Scientist: The binder covers an edge strand of the target, the adjoining loop and the helices alongside. The target is a gammaproteobacterial EAL domain-containing protein: MSYLKKLPIHKLKIDQSFVAGLPEDRDDISISRAVIALGKSLGLSIVAEGVETESQAEFLAKESCDELQGYLFLKPVPAETFVQLLQESAQD

Our starting minibinder has 93 residues: SNFRIPNIEENSISVEEFIEALREMIKDLEKEGFHDLAKQIERFIEELEEEAEEGEFEEVEELEIKDEDGNLVIVFRDEDGDEVLIMELRRNQ

Predicted structure:
Amino acid sequence: MSYLKKLPIHKLKIDQSFVAGLPEDRDDISISRAVIALGKSLGLSIVAEGVETESQAEFLAKESCDELQGYLFLKPVPAETFVQLLQESAQD
Amino acid sequence: SNFRIPNIEENSISVEEFIEALREMIKDLEKEGFHDLAKQIERFIEELEEEAEEGEFEEVEELEIKDEDGNLVIVFRDEDGDEVLIMELRRNQ
Repeated sequence: MSYLKKLPIHKLKIDQSFVAGLPEDRDDISISRAVIALGKSLGLSIVAEGVETESQAEFLAKESCDELQGYLFLKPVPAETFVQLLQESAQD
Repeated sequence: SNFRIPNIEENSISVEEFIEALREMIKDLEKEGFHDLAKQIERFIEELEEEAEEGEFEEVEELEIKDEDGNLVIVFRDEDGDEVLIMELRRNQ
């Protein structure tokens, strides 16, 4: 029986500085997919900050990021809600 | 939205599980051609293994990924938001 050390991480946060390159930069796309996959394999809650555009929100939601923050939201909200509100705001 | 339970030790991932997930990330990055990033993550794994032998990462609660001057930066933060460990992955060597 091996000794198991604990790493009590429960959250992965994608900072505004990284989100700014999504979804246009091909390297940022590939790296973000790898990072989100890491978080998902570990059961982490994944939150992206500084999301300002519909294309950013749609990309992150499609890649299974759990929550998005930015634009109208001071706190993280479900990615589907973020995308829906962005789309509604653009049509008003 | 839900009540958060204060005692998380039974729900914590192990350092071994985290290292295995990092090895899968290395494979993904190598497949996409990011060999320098993968190599840097390999060195980070060695650092984690050394730290696990000498102590525990009990205070780390959050990973944050950032872009600083074109470099990928992964920050380990405690519950107070303080940086506990920083992994800087240089994309232009």

Colleague: All the structures and binding outcomes here are computed, not measured. Replacements are in the binder, and the residues they touch are the target's. Each candidate is compared with the parent, the best design so far.

Scientist: Binder F57 rests on target L7. Before I order F57->L, does it hurt binding?

Colleague: No, it is predicted to help, and this becomes the parent. Leucine keeps the L7 contact, and binder V15 now reaches L7 too. Perhaps the smaller side chain fits more easily there.

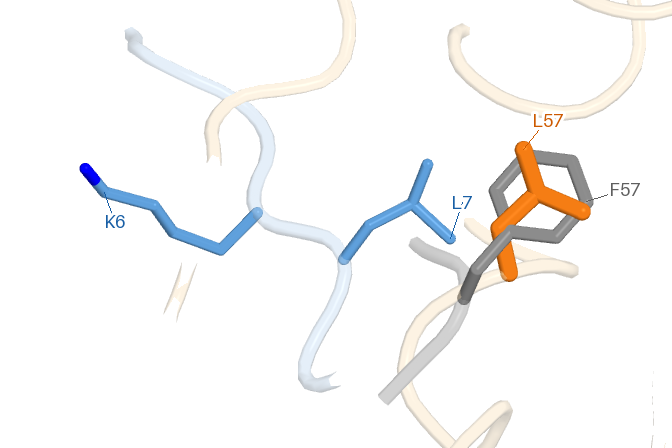
F57->L beside target K6 and L7, with the old side chain gray, the new one orange and the target's residues blue. Here and below, any dashes link polar atoms that lie close in one sampled model; a bond that most other predictions lack is treated as absent in the text.

Scientist: What is the net effect of P6->H/L63->M? P6 has no steady contact, while L63 touches target I9 and L12 and makes backbone hydrogen bonds with K11 and K13.

Colleague: None is predicted, so the parent stays. H6 remains off the interface, and methionine, flexible and hydrophobic, preserves leucine's contacts.

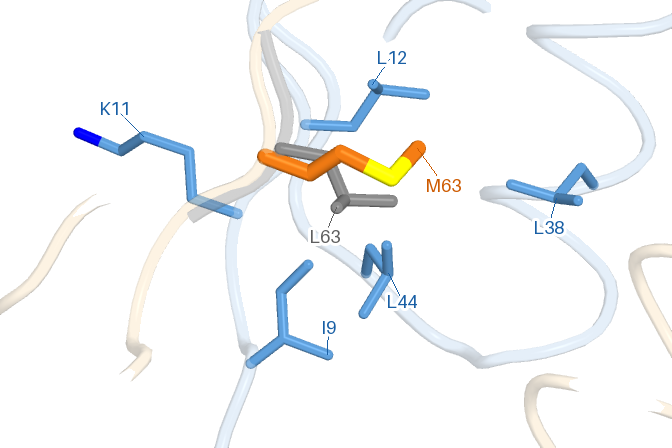
L63->M among target I9, K11, L12, L38 and L44.

Scientist: Does P6->Q/V60->S/E61->S impair binding? V60 sits against target I9, and the E61 backbone bonds to H10.

Colleague: Yes, predicted binding falls sharply. S61 keeps its backbone bond and Q6 has no steady contact, but S60 only grazes the target loop. Losing hydrophobic cover for I9 is a plausible cause, though these replacements come together.

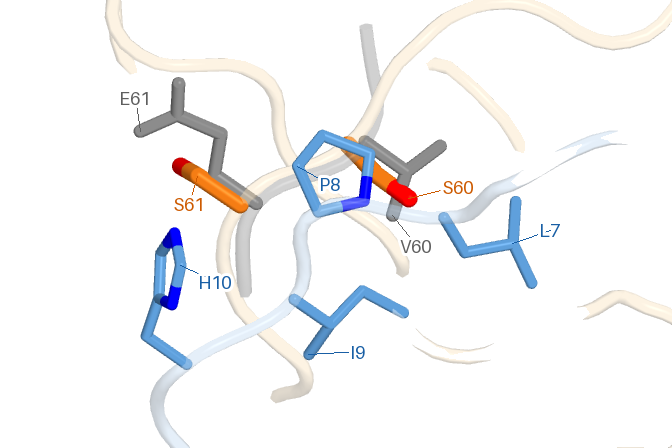
V60->S and E61->S near target L7, P8, I9 and H10.

Scientist: Would E64->Y/L72->A strengthen the grip? E64 touches target K13 near the like-charged D15, and L72 lies against target F18 and I31.

Colleague: No, the modelled grip weakens. Tyrosine hydrogen-bonds to D15, and alanine still touches F18 and I31. Alanine presumably fills that hydrophobic space less well, but I can't separate the two effects.

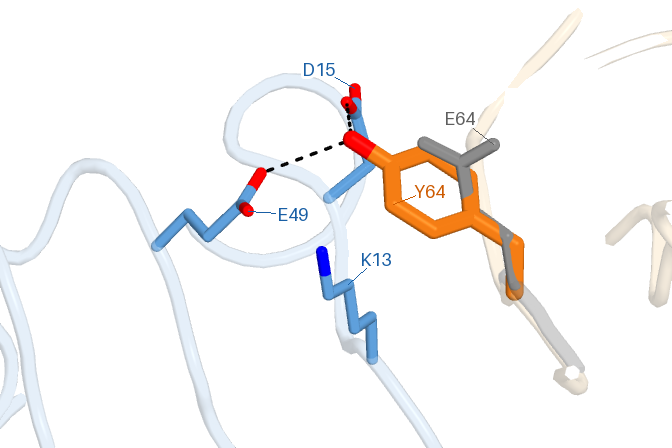
E64->Y with target K13, D15 and E49.

Scientist: Would ordering E61->Q cost us binding? That is the glutamate bonded to target H10 through its backbone.

Colleague: No, the prediction is essentially neutral, and we keep the parent. Glutamine retains the bond and leans on H10. Backbone pairing probably needs no particular charge here.

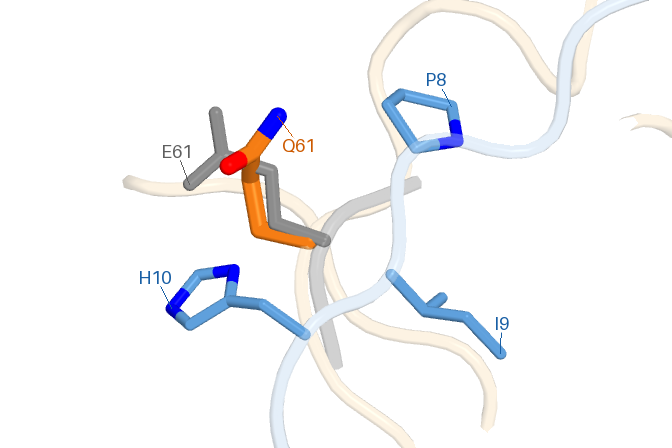
E61->Q beside target P8, I9 and H10.

Scientist: Where does F3->Y/M25->F leave us overall? F3 has no steady contact, and M25 meets target A34, V35 and L38.

Colleague: With a net gain in predicted binding, and a new parent. Y3 stays off the interface, while F25 covers the same helical patch. A broad, rigid ring may suit that nonpolar surface, although it isn't tried alone.

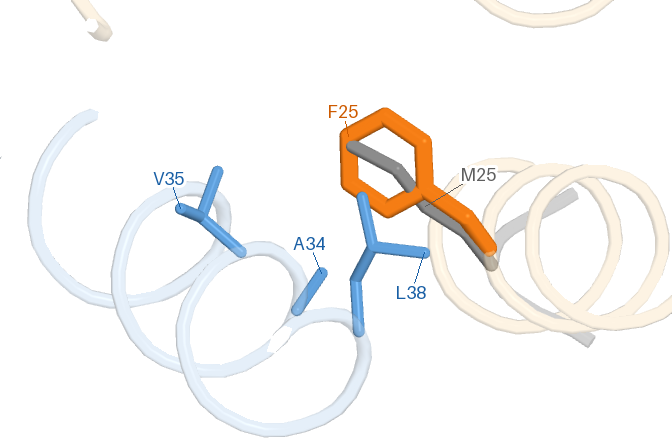
M25->F against target A34, V35 and L38.

Scientist: Is binding impaired by N11->G/E64->V/D67->S? N11 grazes target I9, and E64 touches K13 and D15, with E49 nearby. D67 contacts S17 and F18, close to target D28.

Colleague: No, predicted binding improves, and we carry all three forward. G11 has no steady contact, V64 only brushes K13 and D15, and S67 keeps the backbone bond to S17. Removing two negative charges near acidic target residues likely eases repulsion, but no single replacement can take the credit.

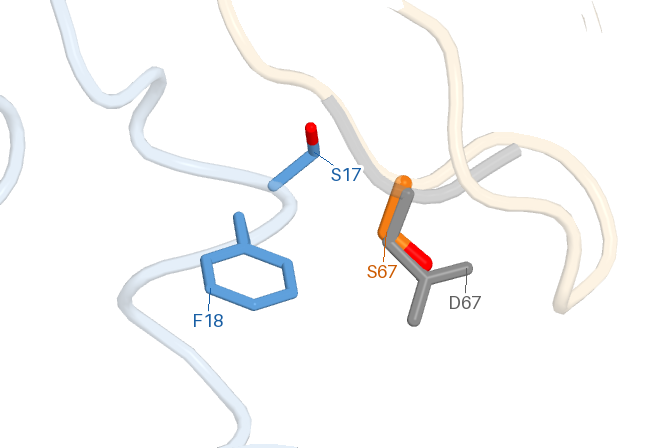
D67->S next to target S17 and F18.

Scientist: Would V60->A/I65->V tighten the hold? V60 covers target L7 and I9. I65 touches L12 and V35, and its backbone pairs with K13 and D15.

Colleague: No, the computed hold loosens. A60 hardly reaches the loop, and V65 loses L12 while keeping its backbone bonds. Both trim hydrophobic surface, so either could be responsible.

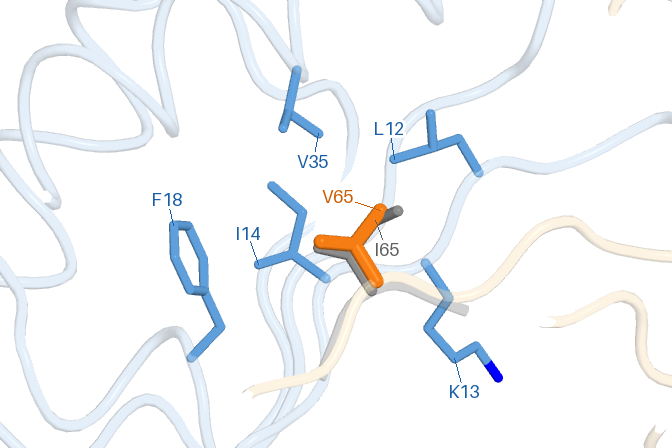
I65->V among target L12, K13, I14, F18 and V35.

Scientist: In this parent, E61 both hydrogen-bonds to target H10 and rests against it. Before E61->R goes on order, does it hurt?

Colleague: No, it is expected to be neutral, so the parent stands. Arginine keeps the backbone pairing and the H10 contact. Tolerating a charge reversal again suggests that the main chain does the work.

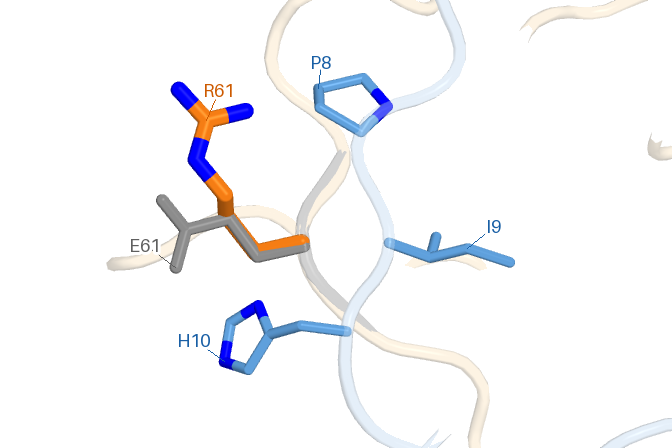
E61->R beside target P8, I9 and H10.

Scientist: What is the net result of F18->L/E58->D/E61->Q? Binder F18 touches target L7 and L42, E58 skims K6 and P8, and E61 bonds to H10.

Colleague: No net change in predicted binding, and no change of parent. L18 makes only faint contact, D58 forms a salt bridge with K5, and Q61 adds a backbone bond to K11. The gains and losses may cancel, or all be small.

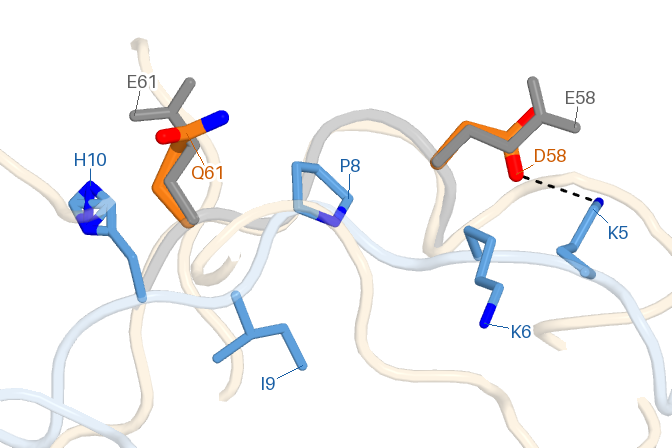
E58->D and E61->Q along target K5, K6, P8, I9 and H10.

Scientist: Does I13->K/L72->M/R91->Y harm binding? I13 lies on target L7 and L42, L72 on F18 and I31, and R91 forms a salt bridge with D28.

Colleague: Yes, binding suffers in the model. The new lysine keeps only its backbone bond to L7, and M72 loses I31. Y91 touches I31 but trades the salt bridge for a hydrogen bond. Lysine seems ill suited to a leucine patch, though any of these could contribute.

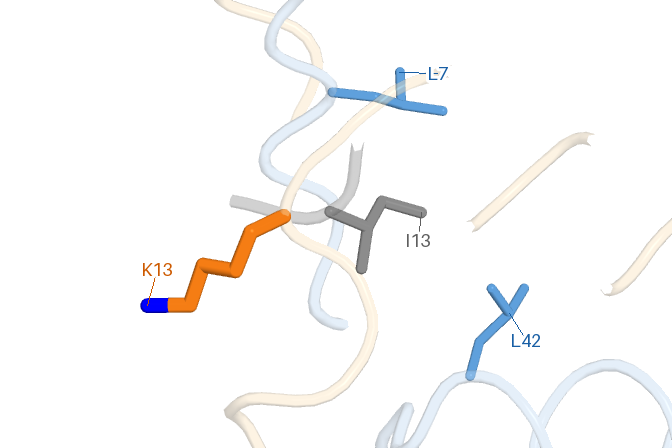
I13->K near target L7 and L42.

Scientist: Would I65->V alone give a firmer grip? The isoleucine touches target L12 and V35.

Colleague: No, predicted binding stays roughly level, and the parent remains. Valine again gives up L12 but keeps V35 and the strand pairing. That points to V60->A as the likelier cause of the earlier paired loss.

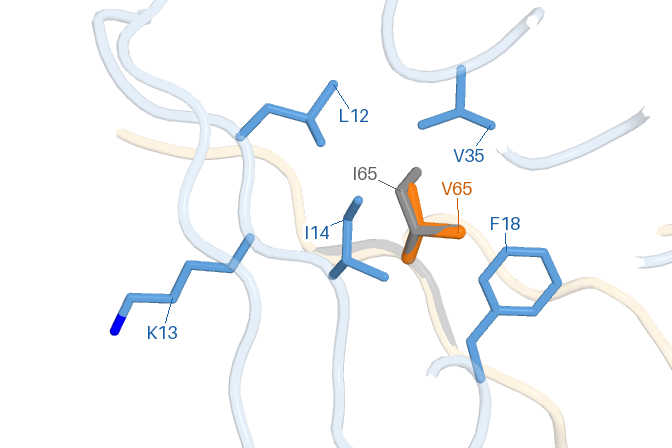
I65->V with target L12, K13, I14, F18 and V35.

Scientist: If I order R4->V/D28->E/F76->W, does binding suffer? R4 has no steady contact, binder D28 grazes target A34 and A37, and F76 touches I9.

Colleague: Yes, the predicted loss is large. V4 stays off the interface, E28 rests on A34, and W76 still meets I9, so the contacts don't explain it. Tryptophan might crowd the site, but that is a guess.

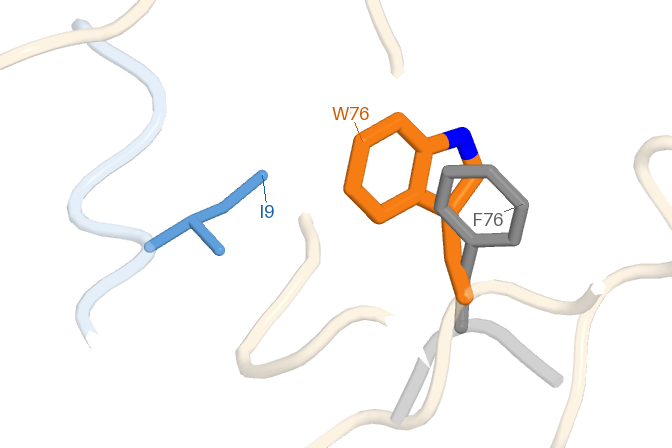
F76->W beside target I9.

Scientist: How does Y3->R/S12->N/V15->S work out on balance? Y3 has no steady contact, S12 skims target K6 and P8, and V15 lies against K5, bonding backbone to backbone.

Colleague: Predicted binding is about even, so we stay with the parent. R3 and N12 offer little contact. S15 loses the packing but keeps the backbone bond, which may be what counts there.

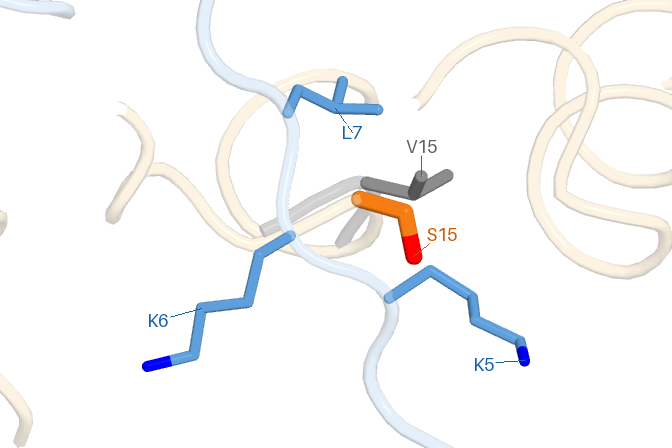
V15->S near target K5, K6 and L7.

Scientist: Does L63->Y impair binding? That leucine nestles against target I9 and L12.

Colleague: Yes, and severely, according to the prediction. Tyrosine keeps the backbone bonds and L12, but exchanges I9 for L38. Since methionine is tolerated, I infer that this pocket suits an aliphatic chain and accommodates a bulky, polar-tipped ring poorly.

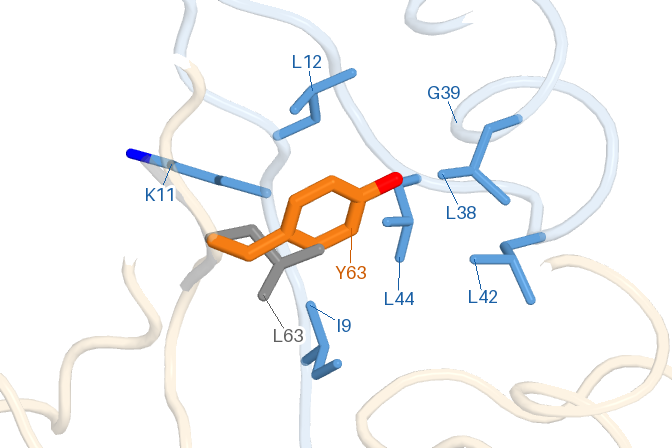
L63->Y among target I9, L12, L38, L42 and L44.

Scientist: Would F18->L/E59->R strengthen binding? Binder F18 covers target L7 and L42, while E59 has no steady contact.

Colleague: No, the computed grip is much the same, and the parent is kept. L18 only brushes those leucines, and R59 grazes P8. The ring at 18 again looks dispensable.

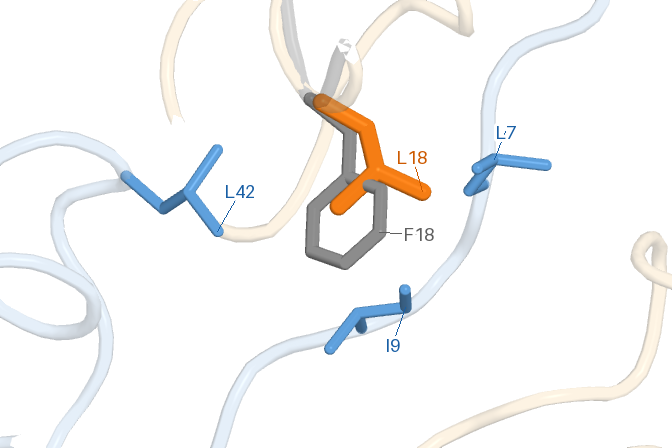
F18->L facing target L7, I9 and L42.

Scientist: E53 just reaches target K5. Would putting E53->R on order hurt binding?

Colleague: No, it is neutral in the model, leaving the parent in place. Arginine makes no steady contact, and the original encounter was probably too slight to matter.

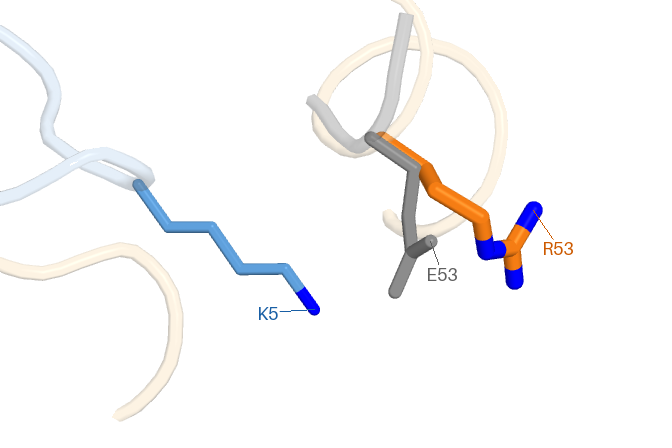
E53->R near target K5.

Scientist: What is the net effect of I5->R/L63->Q/F76->V? I5 has no steady contact, L63 meets target I9 and L12 while pairing with the strand, and F76 touches I9.

Colleague: A large loss in predicted binding. The binder shifts position, none of the new residues holds a steady contact, and the backbone bonds at 63 disappear. A polar residue there and a smaller one at 76 probably undo the hydrophobic seat for I9, though neither is tried alone.

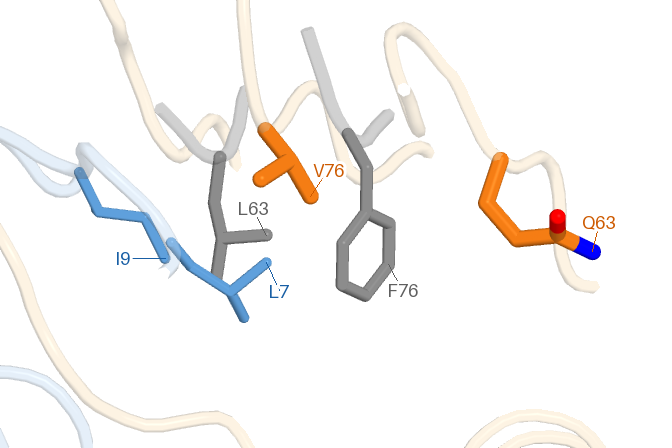
L63->Q and F76->V near target L7 and I9, with the old binder laid onto the new pose.

Scientist: Does Y3->H/S14->T weaken binding? Y3 has no steady contact, and S14 skims target K5.

Colleague: No, predicted binding is left intact, without improving. H3 stays off the interface and T14 touches L4, apparently too peripheral a contact to help.

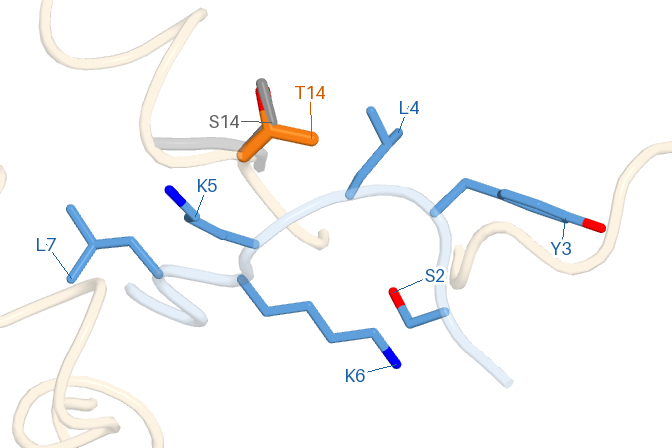
S14->T alongside target Y3, L4, K5, K6 and L7.

Scientist: Which design comes out best?

Colleague: The one carrying F3->Y/N11->G/M25->F/F57->L/E64->V/D67->S. It is predicted to bind far better than the start, with a confidently modelled interface. Its sequence is: SNYRIPNIEEGSISVEEFIEALREFIKDLEKEGFHDLAKQIERFIEELEEEAEEGELEEVEELVIKSEDGNLVIVFRDEDGDEVLIMELRRNQ

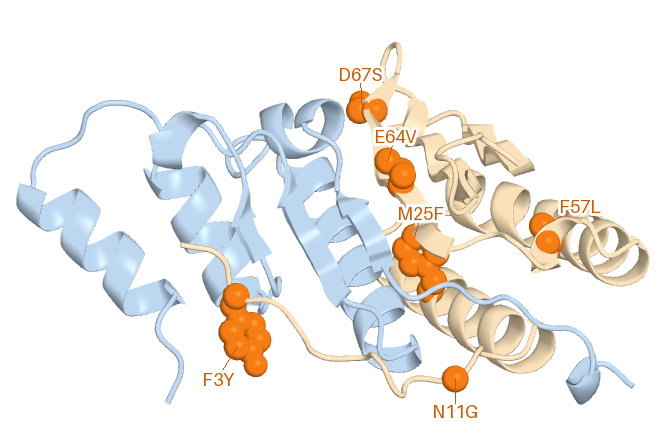
The final complex, with the target pale blue, the binder pale orange and the side chains that differ from the start as orange spheres.

Scientist: So what does this target want from a binder?

Colleague: The predictions favor a strand, binder positions 61 to 65, paired with the target backbone from H10 to D15 and flanked by well-fitted hydrophobic side chains. The clearest preferences are leucine or methionine at 63 and valine at 60, around target L7, I9 and L12, with leucine at 57.

Candidates with several replacements also suggest phenylalanine at 25 and 76, isoleucine at 13, leucine at 72, arginine at 91 opposite target D28, and uncharged residues at 64 and 67 near the target's acidic groups. Position 61 accepts varied polar side chains, and 65 tolerates valine.

The predictions disfavor tyrosine at 63 and, less certainly, glutamine there, shrinking 60 or 72, resizing 76, or putting a charge at 13.